# Side-chain chemistry at an antibody interface with a trypanosome RNA-binding protein

This site on a putative RNA-binding protein from *Trypanosoma brucei* poses a mixed chemical problem. Its strands and an adjoining helix expose aromatic rings among lysines and arginines, so a binder must cover nonpolar surface while accommodating positive charge.

Target sequence: GSHMRVQVSGLSDETTWHTLKDHLRQAGEVTFCKVFSGGRAVVEFVTPEDAARAITELQASELEGATLFLR

Starting antibody Fv: VH: EVQLQQSGAEVVRSGASVKLSCTASGFTLSDYFTHWVKQRPEKGLEWIGWIFDEDFIDYVPKFQGKATMTADTSSNTAYLQLSSLTSEDTAVYYCNADDPKYRRGMEYWGQGTLVTVSA VL: DIVMTQSQKFMSTSVGDRVSITCKASQNILSDLAWYQQKPGQSPKLMIYSASNRYTGVPDRFTGSGSGTDFTLTISNMQSEDLADYFCQQSYRIPLTFGAGTKLELK

The two are predicted to dock like this:
Amino acid sequence: GSHMRVQVSGLSDETTWHTLKDHLRQAGEVTFCKVFSGGRAVVEFVTPEDAARAITELQASELEGATLFLR
Amino acid sequence: EVQLQQSGAEVVRSGASVKLSCTASGFTLSDYFTHWVKQRPEKGLEWIGWIFDEDFIDYVPKFQGKATMTADTSSNTAYLQLSSLTSEDTAVYYCNADDPKYRRGMEYWGQGTLVTVSA
Amino acid sequence: DIVMTQSQKFMSTSVGDRVSITCKASQNILSDLAWYQQKPGQSPKLMIYSASNRYTGVPDRFTGSGSGTDFTLTISNMQSEDLADYFCQQSYRIPLTFGAGTKLELK
């Protein structure tokens, strides 16, 4: 559901769903990860608690030279 | 049963527009990524793009401005509008659904809609 | 864009044969590859995803293998209902791209 989904922006052009998923595993297990043009992605975690943790703990984190924004 | 039903064949004049539909039954289309794919015998399969919702849409650059993808959750229907039609747009157009949970790719396919562009 | 090359457009085969269809990616795509079957007048059907996983209902005579740039779809004990076009497709990066297809024909 929507409580388990996180929107990501600010991604580098080199970021793939593999590298983004690996980065987000710090907050919990990811069920899917889709990367869109313009440095955006939609990600779903197994639990809403992990999604909330991602938003708080990985906010403004760096991946492949870019600063991520999660909501 | 799970099904994607596409609108019927279209014969349209060069320069006009056409809007194709793709209606899901047996599942909720807004839970899936909807892809549109163009097929011509000599050119194979071409990915037009994908749509999840109004905020998550991507087009291949050559289809930017040519194709417009939308979806209507109340009717469980996705749409592909093709504008400024030319003979290059004569093709079969497929919708398909990609379940984000399983990363299986283009799992459910519609039957395809033939668009023929006449002079 | 990642170019997917299926070097053989046509392959002649017989019922009972082992057939191998190849697909080469222009760059490393890990295992982000699917195979589709398409018969005349029909839409494509998903056969293999993630390079080697059979989709539901696909007979075990279909085997996907490979990773990186070189991928193979193998049909053991080919059956008449397996005569079709076969397309590979990468999902590593957008735009998603397909191979040009390999058509299996009877000798």
């Amino acid at each position: 559901g929507s409580h388990m989904r996180v929107q990501v922006s600010g991604l580098s052009d080199e970021t793939t769903w593999h590298t983004l998923k690996d980065h987000l595993r710090q907050a919990g297990e990811v069920t899917f990860c889709k990367v869109f043009s313009g440095g955006r992605a939609v990600v779903e975690f197994v639990t809403p608690e992990d999604a909330a943790r991602a938003i708080t703990e990985l906010q403004a984190s760096e991946l492949e030279g870019a600063t991520l924004f999660l909501r | 049963e799970v099904q994607l039903q596409q609108s019927g064949a279209e014969v349209v004049r060069s320069g006009a527009s056409v809007k194709l539909s793709c209606t899901a039954s047996g599942f909720t289309l807004s839970d899936y990524f909807t892809h549109w794919v163009k097929q011509r015998p000599e050119k194979g399969l071409e990915w037009i793009g994908w749509i999840f919702d109004e905020d998550f849409i991507d087009y291949v650059p050559k289809f930017q401005g040519k194709a417009t993808m939308t979806a209507d959750t109340s009717s469980n229907t996705a749409y592909l509008q093709l504008s400024s039609l030319t003979s290059e747009d004569t093709a079969v157009y497929y919708c398909n659904a990609d379940d984000p949970k399983y990363r299986r790719g283009m799992e459910y396919w519609g039957q395809g809609t033939l668009v023929t562009v006449s002079a | 864009d990642i170019v997917m090359t299926q070097s053989q457009k046509f392959m002649s085969t017989s019922v009972g044969d082992r057939v191998s269809i190849t697909c080469k990616a222009s760059q490393n795509i890990l295992s982000d590859l699917a195979w589709y079957q398409q018969k005349p007048g029909q839409s494509p059907k998903l056969m293999i995803y993630s390079a080697s996983n059979r989709y539901t209902g696909v007979p075990d005579r279909f085997t996907g293998s490979g990773s990186g740039t070189d991928f193979t779809l193998t049909i053991s004990n080919m059956q008449s209902e397996d005569l079709a076009d076969y397309f590979c497709q990468q999902s590593y990066r957008i735009p998603l791209t397909f191979g040009a297809g390999t058509k299996l024909e009877l000798k």

Binder residues carry H: or L: for the heavy or light chain, each numbered sequentially, and target residues have no prefix. All structures and binding outcomes are computational estimates, and none has been measured.

Initially, the heavy chain faces the strand residues around F36, while the light chain reaches W17, H18 and the preceding loop. Each mutant is built on and compared with the baseline, the best design so far.

## H:R103Y

H:R103Y is predicted to be strongly beneficial and becomes the baseline. The CDR-H3 arginine lies against W17, with its charge close to K34. Tyrosine keeps the W17 contact, reaches F32, and hydrogen bonds to K21 and the C33 backbone. The gain probably combines relief of charge repulsion with a better aromatic and polar fit.

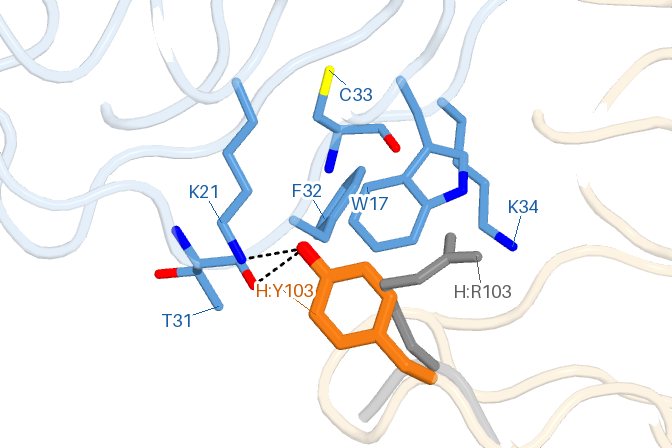
H:R103Y near W17, K21, F32, C33 and K34, with the old side chain gray, the new one orange and target residues blue. Each close-up shows one of several predicted models, with close polar atoms joined by dashes; some don't hold up in repeat predictions, and the text doesn't count them.

## H:W50F

Predicted binding is essentially unchanged by H:W50F, so tryptophan stays. Either ring at this CDR-H2 position rests on K34 and F36, suggesting that the smaller one covers enough surface. A salt bridge also appears between H:D53 and R5, without evident net benefit.

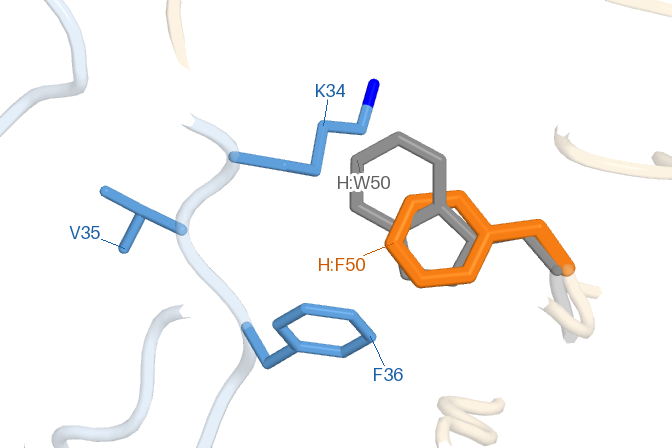
H:W50F beside K34, V35 and F36.

## H:D58W

The calculation strongly disfavors H:D58W, which is set aside. The CDR-H2 aspartate contacts F36 and S37, hydrogen bonding to both the serine's side chain and its backbone. The mutant cannot be placed reliably, but a bulky indole is unlikely to reproduce those bonds.

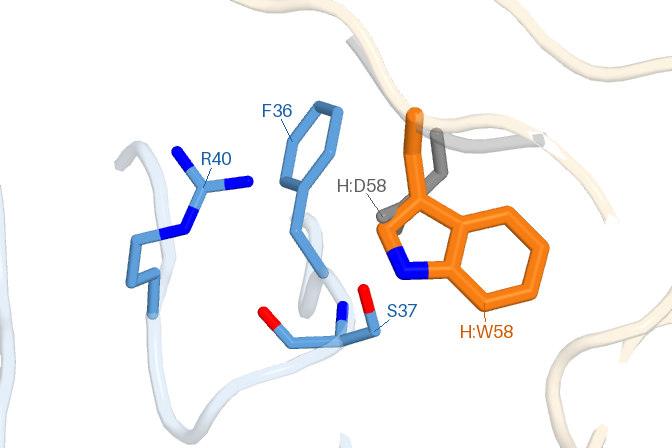
H:D58W laid onto the baseline pose, near F36, S37 and R40.

## H:F52D + L:Y92H

H:F52D + L:Y92H is predicted to bind much worse, and neither change is kept. In CDR-H2, packing against R5, F32 and V42 gives way to a salt bridge with R5. In CDR-L3, histidine retains tyrosine's contact with T16 but loses H18. Lost packing may outweigh the new charge pair, although the two effects cannot be separated.

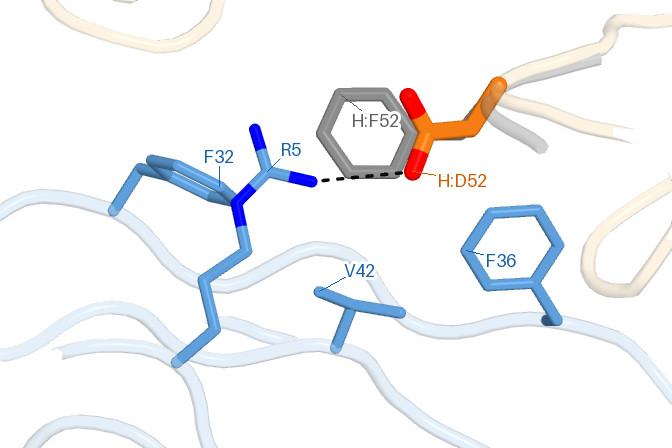
H:F52D with R5, F32, F36 and V42.

## L:I94L

L:I94L reduces predicted binding, leaving the baseline as it is. Isoleucine in CDR-L3 touches F36 and S37, whereas leucine touches only F36. Since the two are isomers, the penalty presumably reflects how their different branching fits this surface.

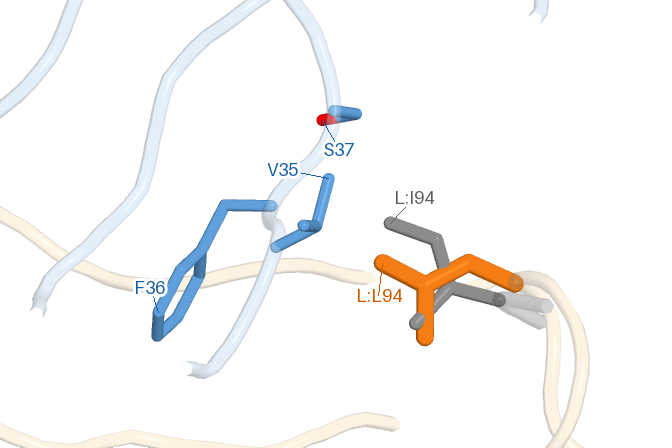
L:I94L beside V35, F36 and S37.

## H:F56E + H:P100F

Together, H:F56E + H:P100F are predicted to be deleterious and are dropped. H:F56 covers Q7, F36, A41 and V42. Glutamate loses A41, still meets F36 and V42, and forms a hydrogen bond to Q7 and a salt bridge with R40. In CDR-H3, phenylalanine keeps proline's F32 contact and adds E44, while H:D31 pairs with R5 elsewhere. Desolvating glutamate or losing proline's rigidity could outweigh these additions, but neither change is isolated.

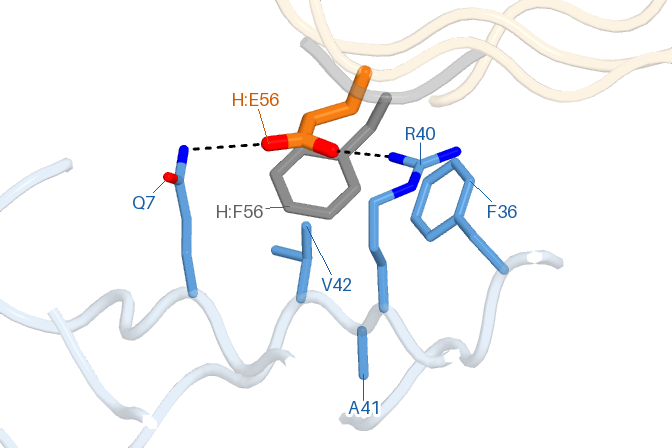
H:F56E among Q7, F36, R40, A41 and V42.

## H:D55E + L:I94L

With H:D55E + L:I94L, predicted binding is improved, and both changes enter the baseline. H:D55 in CDR-H2 makes a backbone hydrogen bond to R40, whereas glutamate has no persistent target contact. Leucine again keeps F36 and loses S37.

Because L:I94L alone is disfavored, the benefit appears to come from H:D55E, at least alongside leucine. The contacts do not explain it well: H:D53 gains a salt bridge with R5, but it also does so in the neutral H:W50F mutant.

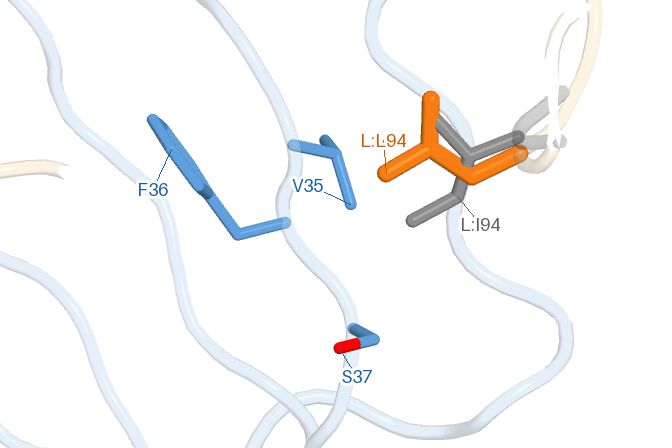
L:I94L in the double mutant, with V35, F36 and S37.

## H:F33L + H:P100A

H:F33L + H:P100A sharply reduces predicted binding and is not retained. Leucine in CDR-H1 still meets K34 and F36, and alanine keeps F32 while adding K34. Around them, H:F52 gains F36, but H:W50 loses K34, H:K101 loses T31, and H:I57 loses its backbone hydrogen bond to R40. The aromatic ring, the proline or both may help hold neighboring residues in place.

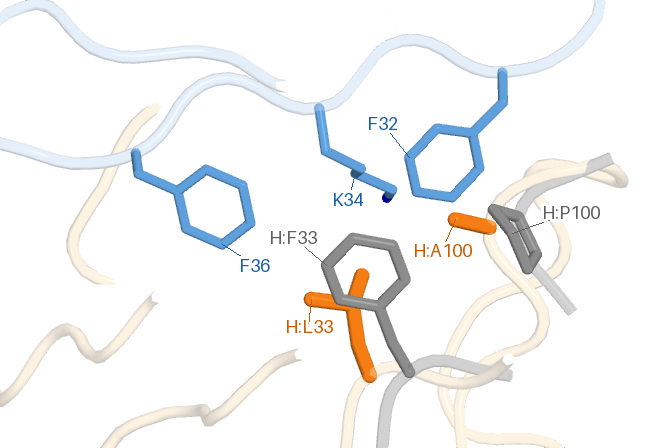
H:F33L + H:P100A against F32, K34 and F36.

## H:I57Y + H:K101Y

The mutant H:I57Y + H:K101Y is disfavored by the calculation, so the baseline stands. H:Y57 lacks isoleucine's backbone bond to R40 and finds no lasting partner. H:Y101 exchanges lysine's T31 contact for Q7, F36, R40 and V42, including a backbone hydrogen bond to Q7. The binder adopts a different pose, so these contacts belong to a rearranged interface and cannot be read as simple additions.

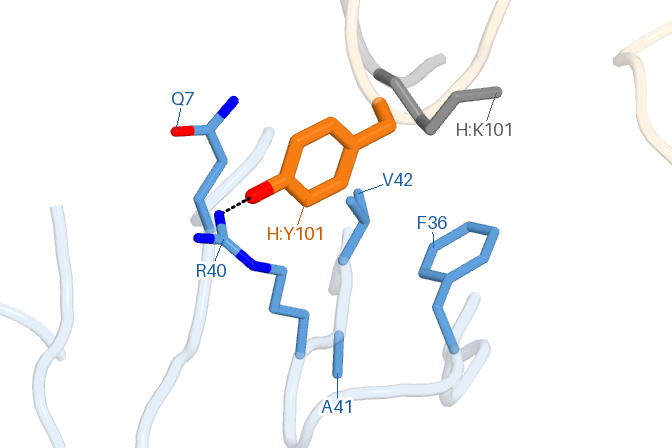
H:K101Y near Q7, F36, R40 and V42, with the old binder laid onto the new pose.

## H:D31E

H:D31E is predicted to be neutral and is not adopted. The CDR-H1 aspartate only grazes R5, and glutamate makes no sustained contact. A change that preserves charge at the rim plausibly has little to disturb.

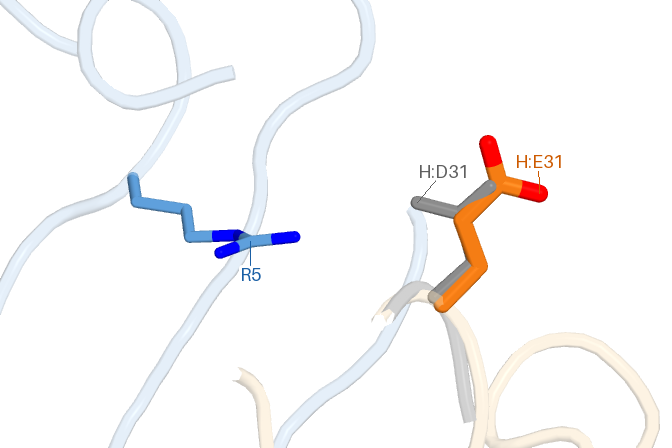
H:D31E and the target's R5.

## L:L94R

L:L94R is predicted to bind worse, and leucine remains. Arginine keeps F36 and restores contact with S37, so reaching the serine is evidently insufficient. Its charge may be poorly suited to an aromatic patch on a basic surface.

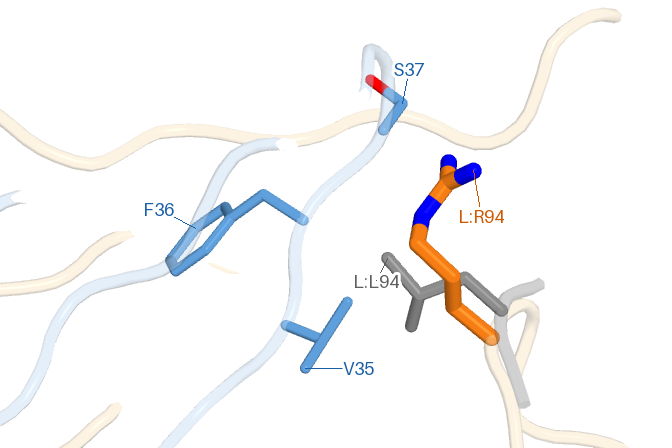
L:L94R beside V35, F36 and S37.

## H:F52M

Predicted binding is greatly reduced by H:F52M, which is discarded. Phenylalanine spans R5, F32 and V42, while methionine reaches only R5. H:E55 gains a hydrogen bond to Q7, but the H:D53 salt bridge with R5 and the H:K101 contact with T31 disappear. Like aspartate earlier, methionine leaves the nonpolar partners behind, suggesting that a broad, rigid ring fits here.

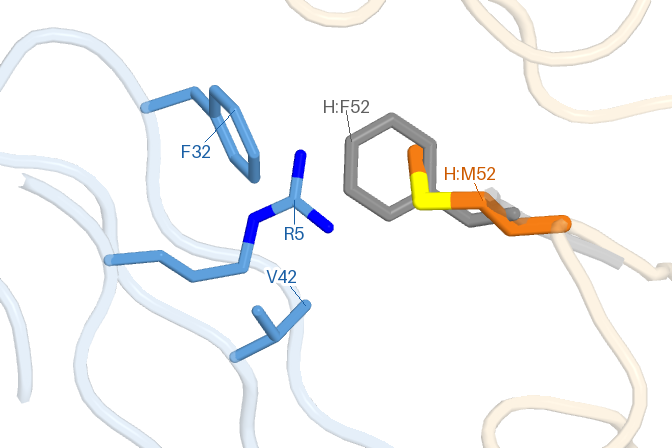
H:F52M with R5, F32 and V42.

## L:Y92L

The calculation favors L:Y92L, making it the new baseline. Leucine retains T16 but gives up H18, and L:D32 no longer packs against W17. These losses do not account for the improvement, though a smaller nonpolar side chain may be easier to accommodate.

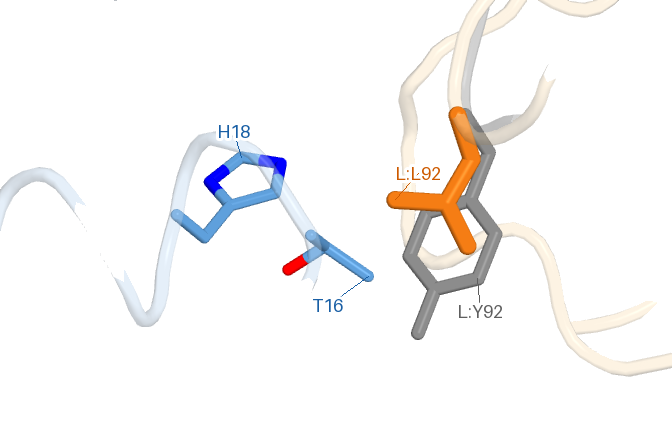
L:Y92L next to T16 and H18.

## H:D58L + L:L92H

H:D58L + L:L92H is predicted to be strongly deleterious and is not carried forward. In the baseline, H:D58 forms a salt bridge with R40 as well as its S37 hydrogen bonds, and L:L92 rests on T16. The mutant yields no dependable pose. Loss of the carboxylate is a plausible cause, but histidine may contribute.

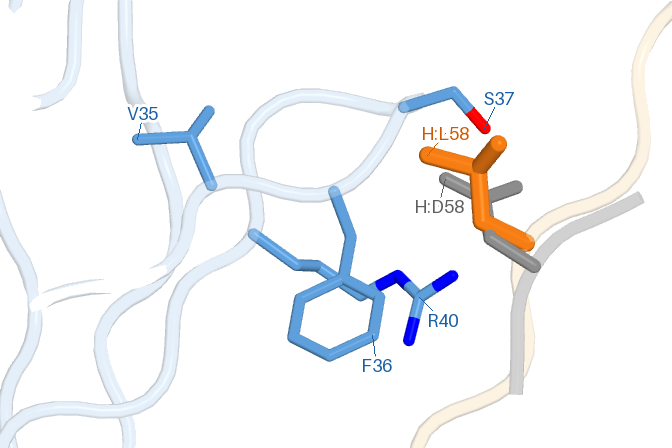
H:D58L with F36, S37 and R40.

## H:D58M

H:D58M is predicted to bind far worse, so aspartate is kept. Methionine touches S37 but loses the hydrogen bonds, the F36 contact and the R40 salt bridge. New contacts from H:D31 to R5 and H:F52 to V42 do not compensate. As with tryptophan and leucine, nonpolar bulk seems unable to replace the carboxylate.

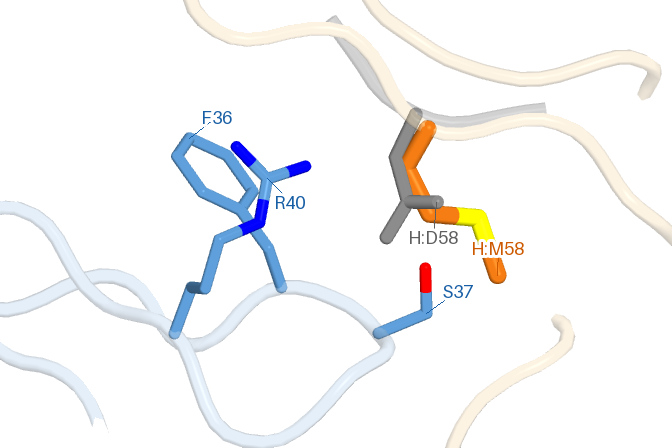
H:D58M near F36, S37 and R40.

## The resulting design

The best design overall is H:D55E + H:R103Y + L:Y92L + L:I94L. It has a confidently modelled interface and is predicted to bind far better than the start.

Final sequence: VH: EVQLQQSGAEVVRSGASVKLSCTASGFTLSDYFTHWVKQRPEKGLEWIGWIFDEEFIDYVPKFQGKATMTADTSSNTAYLQLSSLTSEDTAVYYCNADDPKYYRGMEYWGQGTLVTVSA VL: DIVMTQSQKFMSTSVGDRVSITCKASQNILSDLAWYQQKPGQSPKLMIYSASNRYTGVPDRFTGSGSGTDFTLTISNMQSEDLADYFCQQSLRLPLTFGAGTKLELK

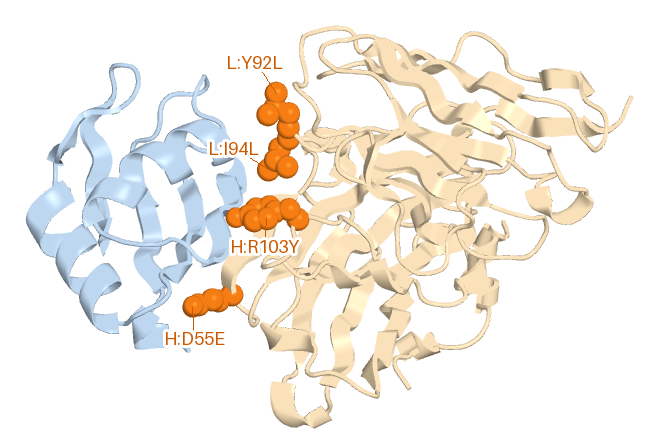
The final complex, with the target pale blue, the binder pale orange and side chains that differ from the start as orange spheres.

## What the target asks of a binder

The predictions favor aromatic coverage of the strands together with well-placed polar groups. The clearest preferences are tyrosine at H:103, linking W17, F32 and the C33 backbone; phenylalanine at H:52, against R5 and F32; and aspartate at H:58, bonding to S37 and R40. Support for keeping H:F33, H:F56 and H:P100 comes only from paired changes, while H:50 accepts tryptophan or phenylalanine.

On the light chain, the calculation favors leucine at L:92 beside T16 and an aliphatic residue at L:94 beside F36. There, isoleucine outranks leucine in the direct comparison, and leucine is carried forward only with glutamate at H:55.

The predictions argue against arginine at H:103 or L:94, nonpolar replacements for H:D58, and removal of the H:F52 ring, even when new contacts appear elsewhere.